A binder at this site had to meet two kinds of chemistry at once: the polar backbone of a strand, which gives up water only at a cost, and neighbouring nonpolar side chains bordered by lysines. The target was deoxyribodipyrimidine photo-lyase from Flavobacterium, possibly just one domain of it, and the binder was an 81-residue miniprotein. Every structure, and every verdict on whether a mutation helped, hurt or made no difference, came from computation rather than measurement.

Target sequence: MKIVWFKRDLRLYDHEALHEALSTSGKTLLLYIFEPSLMKDYHYSQRHFDFIKQSLEALQKELLKYHTQILIVQGEAVSVFEKLTKLISIRGVYSQQETGIQLTFDRDLAVAKLLKNKGIIWNEYITNGVIRG

Starting binder, the first running best: MTESPAQRFKRIFERVMEERGVRVKVLAVQDHPELAALDFKFWNPKKGRWEEDNLLVPKDSDESAMVETSEEKADKLLAQN

Predicted complex (target, then binder):
């Protein structure tokens, strides 16, 4: 099974990670993670959470015509991936790479380490002009 | 009345956590084609705060598997705290 990890890119169009995952045979799991550490760090308003939830609900309805849905889970990303590696056979993970705060950088390092230790390839699709560091 | 896999998982999970003395509140459930999922918070008595976690089972899990998964989670939470 392939995993498409949605982060801030809650759309089906203009999404290279989604298109690359869907271009190969086999089942695809669409994943969104509500990460408590990010929410506490930013002090998001309730309206911000409502907007994300509404976006996910709209995306879920659109996905009905493709006979699939997004798996929505609350937790730290590395913990969620660790649990998924125990429950399903993962061939690859696909996501858009985002430049974020120090917290999301450290989170991505932890996820990369986990996936590498499990022999799972993580395909990231970046925007030109991203500066690391 | 028909109980979905995720609703069954929630019922079993809440019962197991109550029996084991782990304070929880289920925040969301999802019936995904592959998995039944729970998002919950638990009280961490050592840290004096609520913490967030999740639990997942294959969609076709029977009640025995849901009990076992919930018991394993309770044991881990109790051992950490």
């Amino acid at each position: 099974m392939k995993i498409v990890w949605f982060k801030r890119d809650l759309r089906l169009y203009d999404h290279e990670a989604l298109h690359e995952a869907l271009s190969t045979s086999g089942k695809t799991l669409l994943l969104y993670i509500f990460e408590p550490s990010l929410m506490k760090d930013y002090h998001y308003s309730q309206r911000h959470f409502d907007f994300i939830k509404q976006s996910l609900e709209a995306l879920q309805k659109e996905l009905l015509k493709y006979h699939t849905q997004i798996l929505i889970v609350q937790g730290e990303a590395v913990s969620v991936f660790e649990k998924l590696t125990k429950l399903i056979s993962i061939r690859g993970v696909y996501s858009q790479q985002e430049t974020g705060i120090q917290l999301t950088f450290d989170r991505d390092l932890a996820v990369a380490k986990l996936l590498k230790n499990k022999g799972i390839i993580w395909n990231e699709y970046i925007t030109n002009g991203v500066i690391r560091g | 009345m028909t109980e979905s896999p995720a609703q069954r998982f929630k019922r079993i999970f809440e019962r197991v956590m109550e029996e084991r003395g782990v304070r929880v509140k289920v925040l969301a459930v999802q019936d995904h084609p592959e998995l039944a999922a729970l998002d919950f918070k638990f009280w961490n008595p050592k840290k004096g705060r609520w913490e967030e976690d999740n639990l997942l089972v294959p969609k076709d899990s029977d009640e025995s598997a849901m009990v076992e998964t919930s018991e394993e989670k309770a044991d881990k939470l109790l051992a950490q705290n």

The starting binder faced the target with three strands. Its first two ran alongside target residues Q69 to Q74, while the third reached toward the target's helical K83 and L87.

## Mutant 1: positions 33 and 39

Due to P to G at position 33 and D to N at position 39, the predicted interaction was severely undermined. Binder P33 had rested against target Q69 from a loop, and binder D39 had hydrogen-bonded to the target Q74 backbone. The mutant had no reliable pose. Glycine may have loosened the loop, but this pair alone could not assign blame.

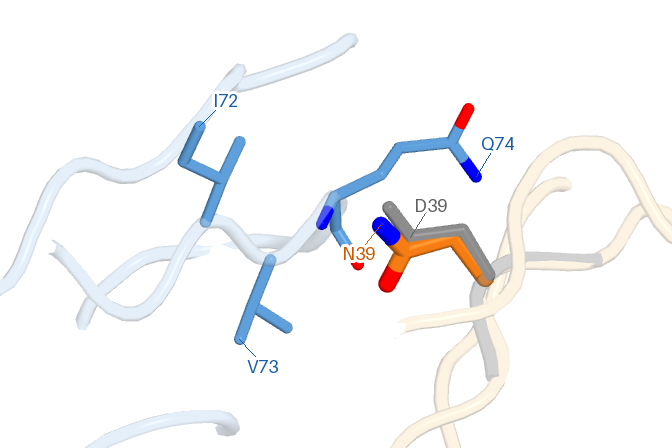
D to N at position 39, overlaid on the earlier pose near target I72, V73 and Q74, with the old side chain gray, the new one orange and target residues blue. Only one of the repeated predictions is pictured each time, with dashes for its possible hydrogen bonds; the text follows the consensus of the predictions, so the two can differ.

## Mutant 2: position 58

P to K at position 58 likely made the binder looser than the running best. Both residues, on the binder's third strand, only grazed target L87, so the contacts did not explain the decline. The starting design was kept.

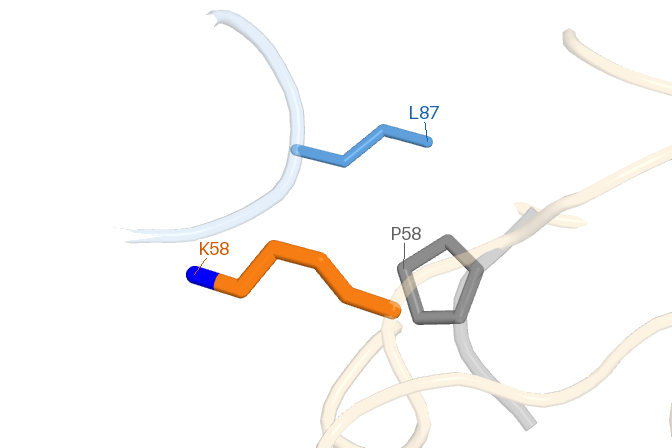
P to K at position 58, beside target L87.

## Mutant 3: position 54

The N to Y mutant at position 54 showed essentially unchanged predicted binding. On the third strand, asparagine had hydrogen-bonded to target K83 and the target Q74 backbone. Tyrosine kept a bond to K83 and lay against target V73 and Q74, but lost the bond to the Q74 backbone. Elsewhere, binder Q30 lost several contacts while binder P33 and E34 gained some, perhaps an even trade. The mutation was not kept.

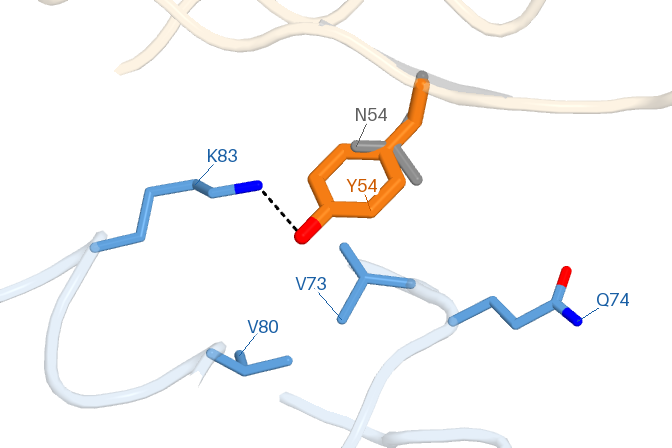
N to Y at position 54, with the old binder overlaid on the new pose, near target V73, Q74, V80 and K83.

## Mutant 4: position 39

The mutation was D to N at position 39, this time alone, and the binder's predicted hold grew tighter. Aspartate on the second strand had bonded to the backbone of target Q74. Asparagine bonded to the backbone of both I72 and Q74, still nestling against target V73 and Q74. An amide can donate as well as accept hydrogen bonds and carries no charge to bury, which probably suited this strand. This became the running best, and it pointed to the glycine as the trouble in mutant 1.

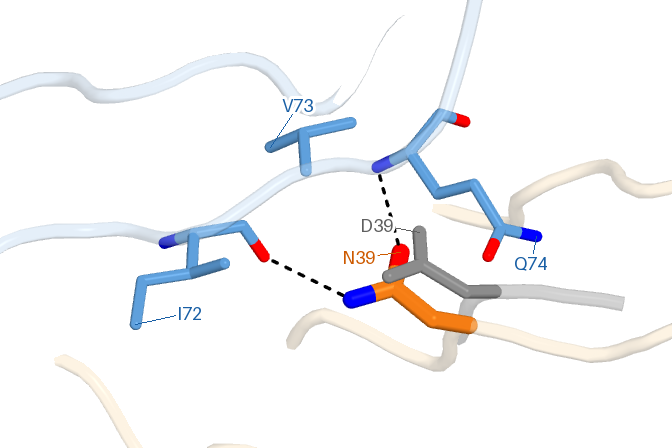
D to N at position 39, beside target I72, V73 and Q74.

## Mutant 5: position 57

When V to A at position 57 went into the binder, predicted affinity fell sharply. The valine, on the third strand, had made no lasting contact with the target, yet the mutant had no dependable pose. It may have supported the binder's own fold, a role that interface contacts would not reveal.

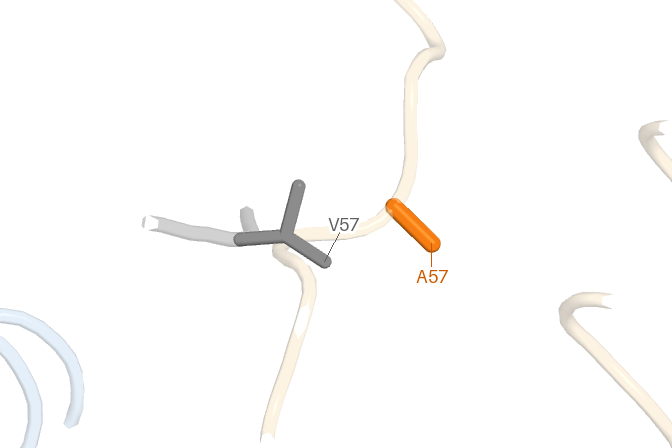
V to A at position 57, overlaid on the earlier pose, with no target residue close enough to draw.

## Mutant 6: positions 30 and 58

With Q to N at position 30 and P to L at position 58, the modelled interaction was badly weakened. Binder Q30, on the first strand, had hydrogen-bonded to target Q69 and to the backbone of target I70 and I72. Asparagine, one carbon shorter, kept only the I72 bond and the packing on target L71. Leucine merely brushed target L87 and I88, where proline had by now settled against L87. Lost reach at position 30 was a plausible cause, though neither mutation was isolated.

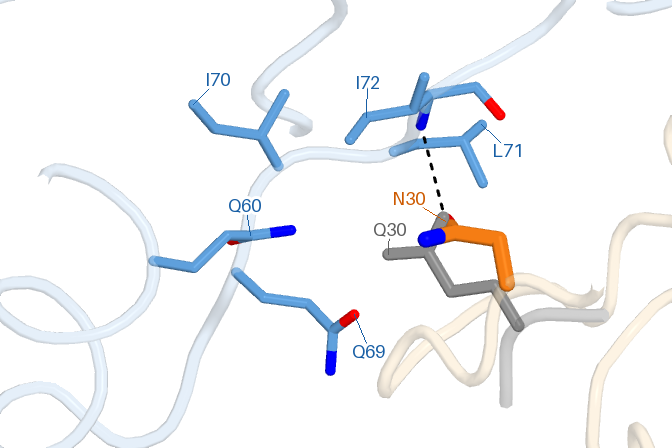
Q to N at position 30, near target Q60, Q69, I70, L71 and I72.

## Mutant 7: position 56

L to H at position 56 likely made the binder far looser than the running best. From the third strand, leucine had packed against target V73 and L87, and histidine left no trustworthy pose. A flat, polar ring was presumably a poor substitute between those greasy side chains.

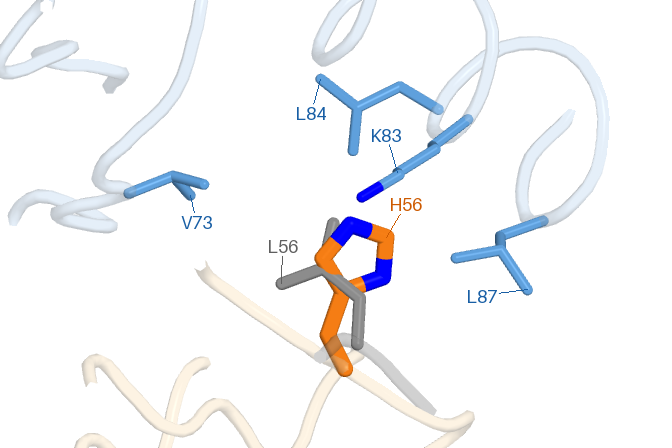
L to H at position 56, overlaid on the earlier pose near target V73, K83, L84 and L87.

## Mutant 8: positions 30 and 56

The mutant with Q to R at position 30 and L to N at position 56 showed greatly reduced predicted binding. No pose could be placed with confidence. Arginine's side chain cannot accept hydrogen bonds as glutamine's could along the target strand, and asparagine put an amide where leucine had met target V73 and L87. Either might have been enough.

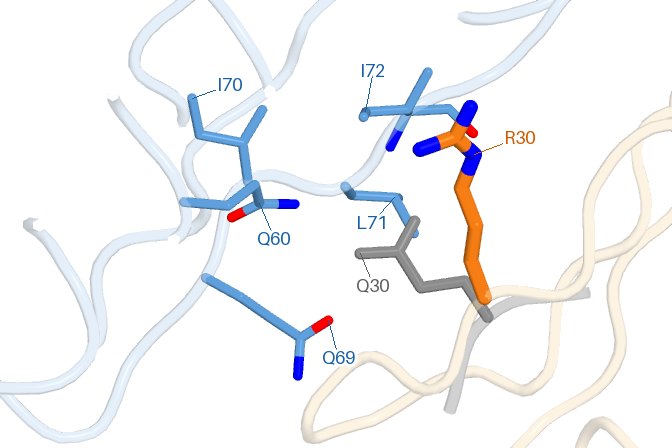
Q to R at position 30, overlaid on the earlier pose near target Q69, I70, L71 and I72.

## Mutant 9: position 54

The mutation was N to H at position 54, and the predicted hold was neither tighter nor looser. Histidine kept the bond to the target Q74 backbone and spread across target V73, Q74, S79 and V80. However, the hydrogen bond to target K83 disappeared, as did binder D53's salt bridge to that lysine. Broader packing may have offset the lost polar contacts. Asparagine stayed.

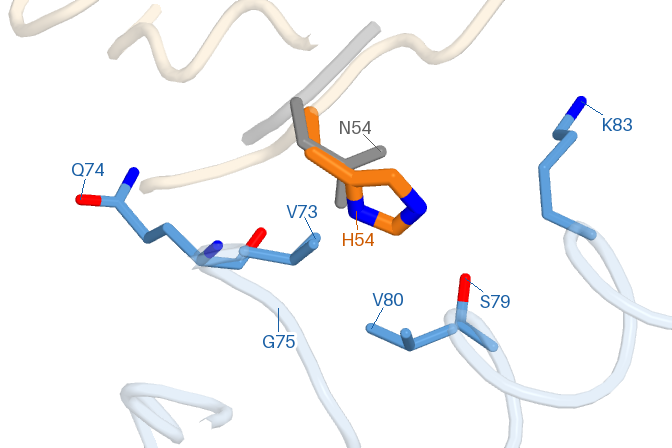
N to H at position 54, near target V73, Q74, S79, V80 and K83.

## Mutant 10: positions 30 and 54

When Q to V at position 30 and N to T at position 54 were introduced, computed affinity dropped steeply. Valine made none of glutamine's hydrogen bonds and scarcely reached target L71 and I72. Threonine lay against target V73 and Q74 and bonded to target K83 through its backbone, but lost the bond to the Q74 backbone. Position 54 had tolerated two other residues, so suspicion fell on position 30, without proof.

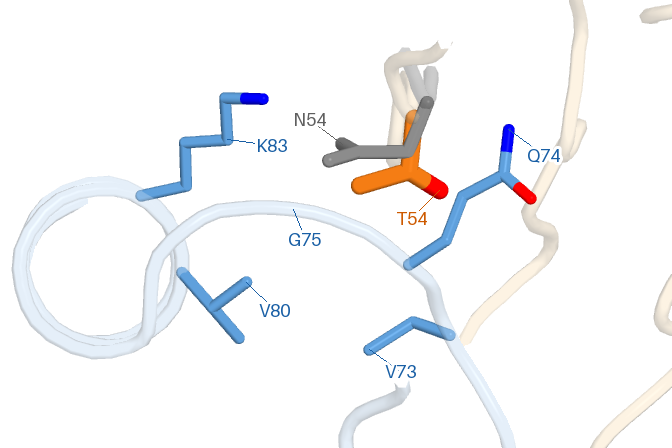
N to T at position 54, near target V73, Q74, V80 and K83.

## Mutant 11: positions 39 and 52

Due to N to L at position 39 and E to F at position 52, the predicted interaction was heavily undermined, leaving no credible pose. Leucine could not reproduce asparagine's hydrogen bonds to the target I72 and Q74 backbone. Phenylalanine added bulk on the third strand, where glutamate had touched target Q74. Their separate effects remained unknown.

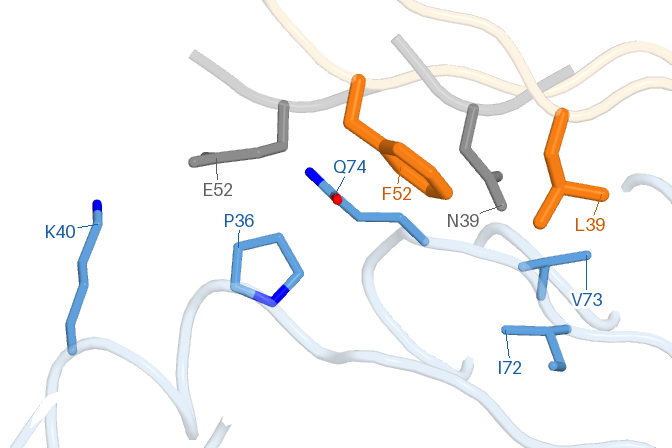
N to L at position 39 and E to F at position 52, near target P36, K40, I72, V73 and Q74.

## Mutant 12: positions 27 and 58

L to T at position 27 with P to K at position 58 likely made the binder tighter than the running best. The contacts offered little explanation. Threonine on the first strand only skimmed target Q74, as leucine had, and lysine lay against target L87, as proline had. Lysine alone had hurt in mutant 2, but that was before N39 entered the binder, so threonine could not simply take the credit. Both mutations were carried forward.

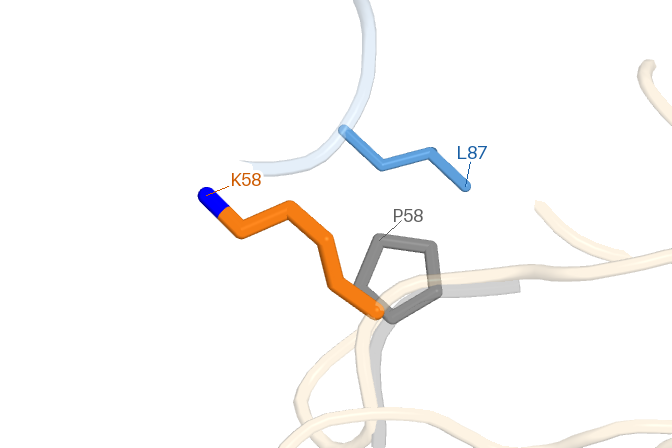
P to K at position 58, beside target L87.

## Mutant 13: position 32

The H to F mutant at position 32 showed much weaker predicted binding. On the first strand, histidine had packed against target L29, Q69 and L71. Phenylalanine kept these and added target I70, but binder L35 lost target L87, binder P33 lost target Q69, and binder F40 lost its backbone bond to target Q74. The larger ring may have levered the rest of the sheet away.

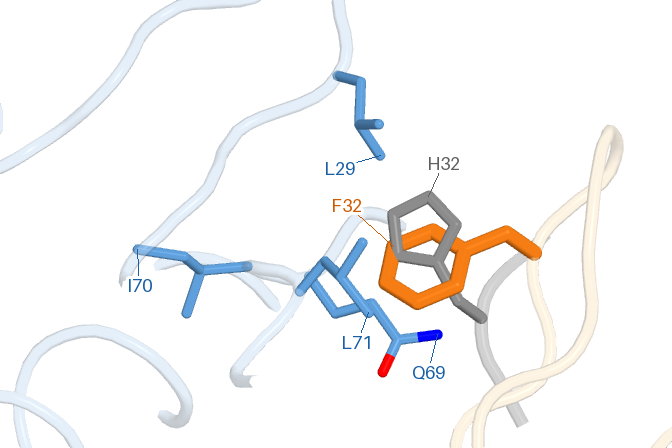
H to F at position 32, near target L29, Q69, I70 and L71.

## Mutant 14: positions 32 and 52

The mutations were H to T at position 32 and E to P at position 52, and the predicted hold became tighter. Threonine, small and well suited to strands, gave up target L29 but stayed against Q69 and L71. Proline kept glutamate's contact with target Q74 and also met target P36, while binder L35 gained target I88. Less bulk at one end and a rigid nonpolar ring at the other may have let the sheet seat better. Neither was tested alone, and both joined the running best.

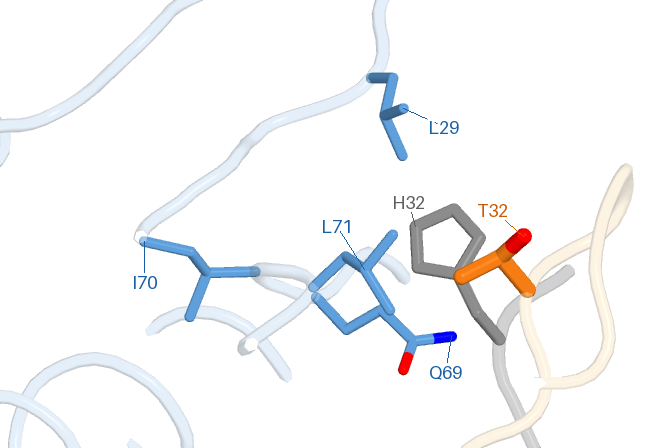
H to T at position 32, near target L29, Q69, I70 and L71.

## Mutant 15: positions 35 and 58

When L to W at position 35 and K to M at position 58 went in, predicted affinity plunged. Binder L35, on the second strand, had fitted against target L87 and I88, and binder K58 had also leaned on L87. No convincing pose remained. Tryptophan may have been too large, although methionine could not be cleared.

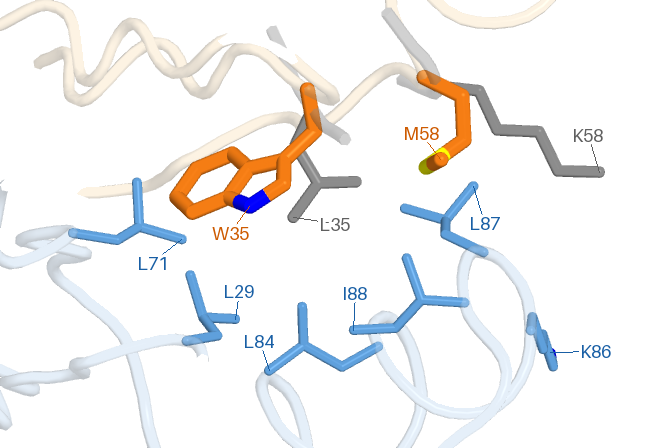
L to W at position 35 and K to M at position 58, overlaid on the earlier pose near target L29, L71, L84, L87 and I88.

## Mutant 16: position 56

Due to L to V at position 56, the modelled interaction was greatly weakened. Leucine now spanned target L84 and L87, whereas valine reached only L87. Binder L35 also lost target L87 and I88, and binder N54 lost its bond to target K83. Together with the histidine result, this suggested that the position needed leucine's length and shape as well as its nonpolar character.

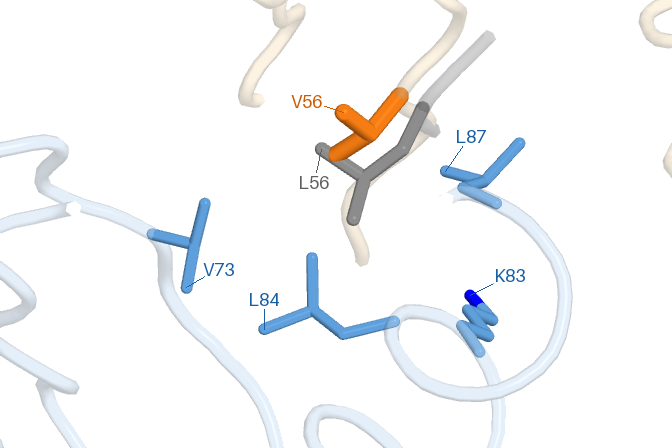
L to V at position 56, near target V73, K83, L84 and L87.

## Mutant 17: positions 32 and 34

T to F at position 32 with E to D at position 34 likely made the binder much looser than the running best. Phenylalanine added target L29 and I70 to threonine's contacts, and aspartate, in the loop, stayed against target M1 and gained a salt bridge to target K27. Yet binder L35 lost target L87, and binder F40 and D53 lost their backbone bonds to target Q74. The resemblance to mutant 13 implicated phenylalanine, though aspartate's share was unknown.

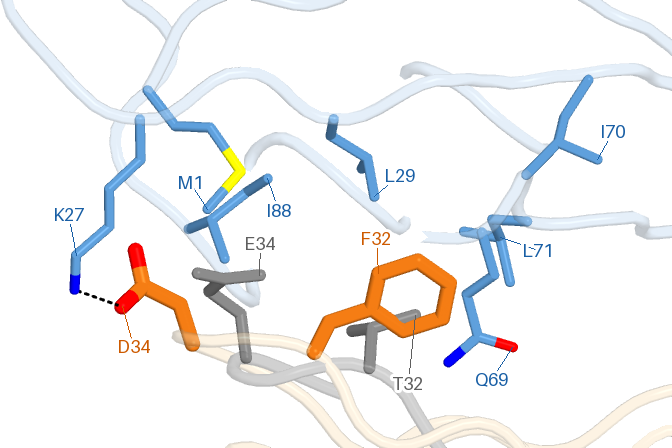
T to F at position 32 and E to D at position 34, near target M1, K27, L29, Q69, I70 and L71.

## Mutant 18: position 40

The F to M mutant at position 40 showed drastically reduced predicted binding. Binder F40, on the second strand, had bonded to target Q74 through its backbone, which methionine shares, yet no reliable pose was found. The contacts did not account for this. The ring may have braced the strand from within the binder.

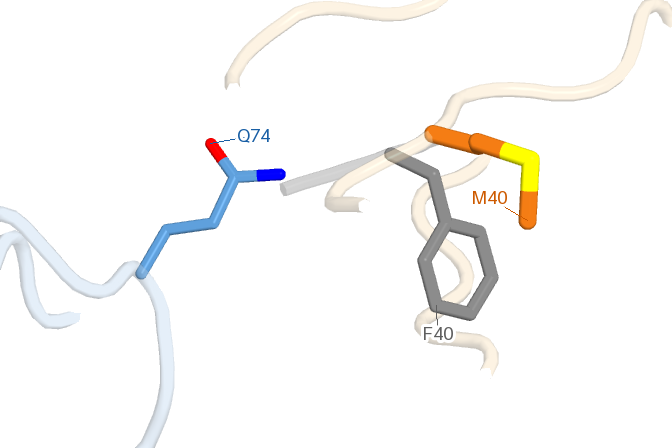
F to M at position 40, overlaid on the earlier pose beside target Q74.

## What the predictions favored

The best design overall was mutant 14, which had a confidently modelled interface and was predicted to bind far better than the start. It carried L to T at position 27, H to T at position 32, D to N at position 39, E to P at position 52 and P to K at position 58.

Final binder: MTESPAQRFKRIFERVMEERGVRVKVTAVQDTPELAALNFKFWNPKKGRWEPDNLLVKKDSDESAMVETSEEKADKLLAQN

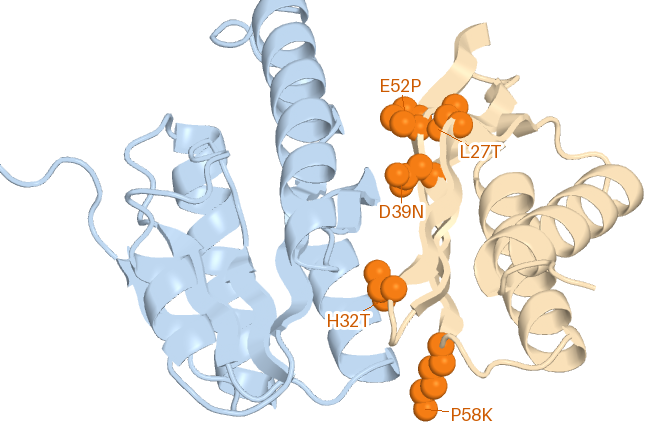
The final complex, with the target pale blue, the binder pale orange and side chains that differ from the start as orange spheres.

Along the target strand from Q69 to Q74, the predictions favored neutral amides that could reach its backbone. Binder N39 was the only gain traced to a single mutation. Every replacement of binder Q30 fared badly, though always alongside a second mutation. Binder position 54 was more forgiving, accepting asparagine, histidine or tyrosine near target V73 and Q74.

Against target L84, L87 and I88, the predictions favored leucines at binder positions 56 and 35, with firmer evidence for 56. Threonine at 32 with proline at 52 helped as a pair, as did threonine at 27 with lysine at 58. Binder F40 and V57 seemed worth preserving, possibly to support the fold.

The predictions argued against phenylalanine at binder position 32, glycine at 33, and polar or shorter side chains at 56. Extra local contacts were no guarantee of better predicted binding when they came at the expense of the bonds to target Q74 and the packing on target L87.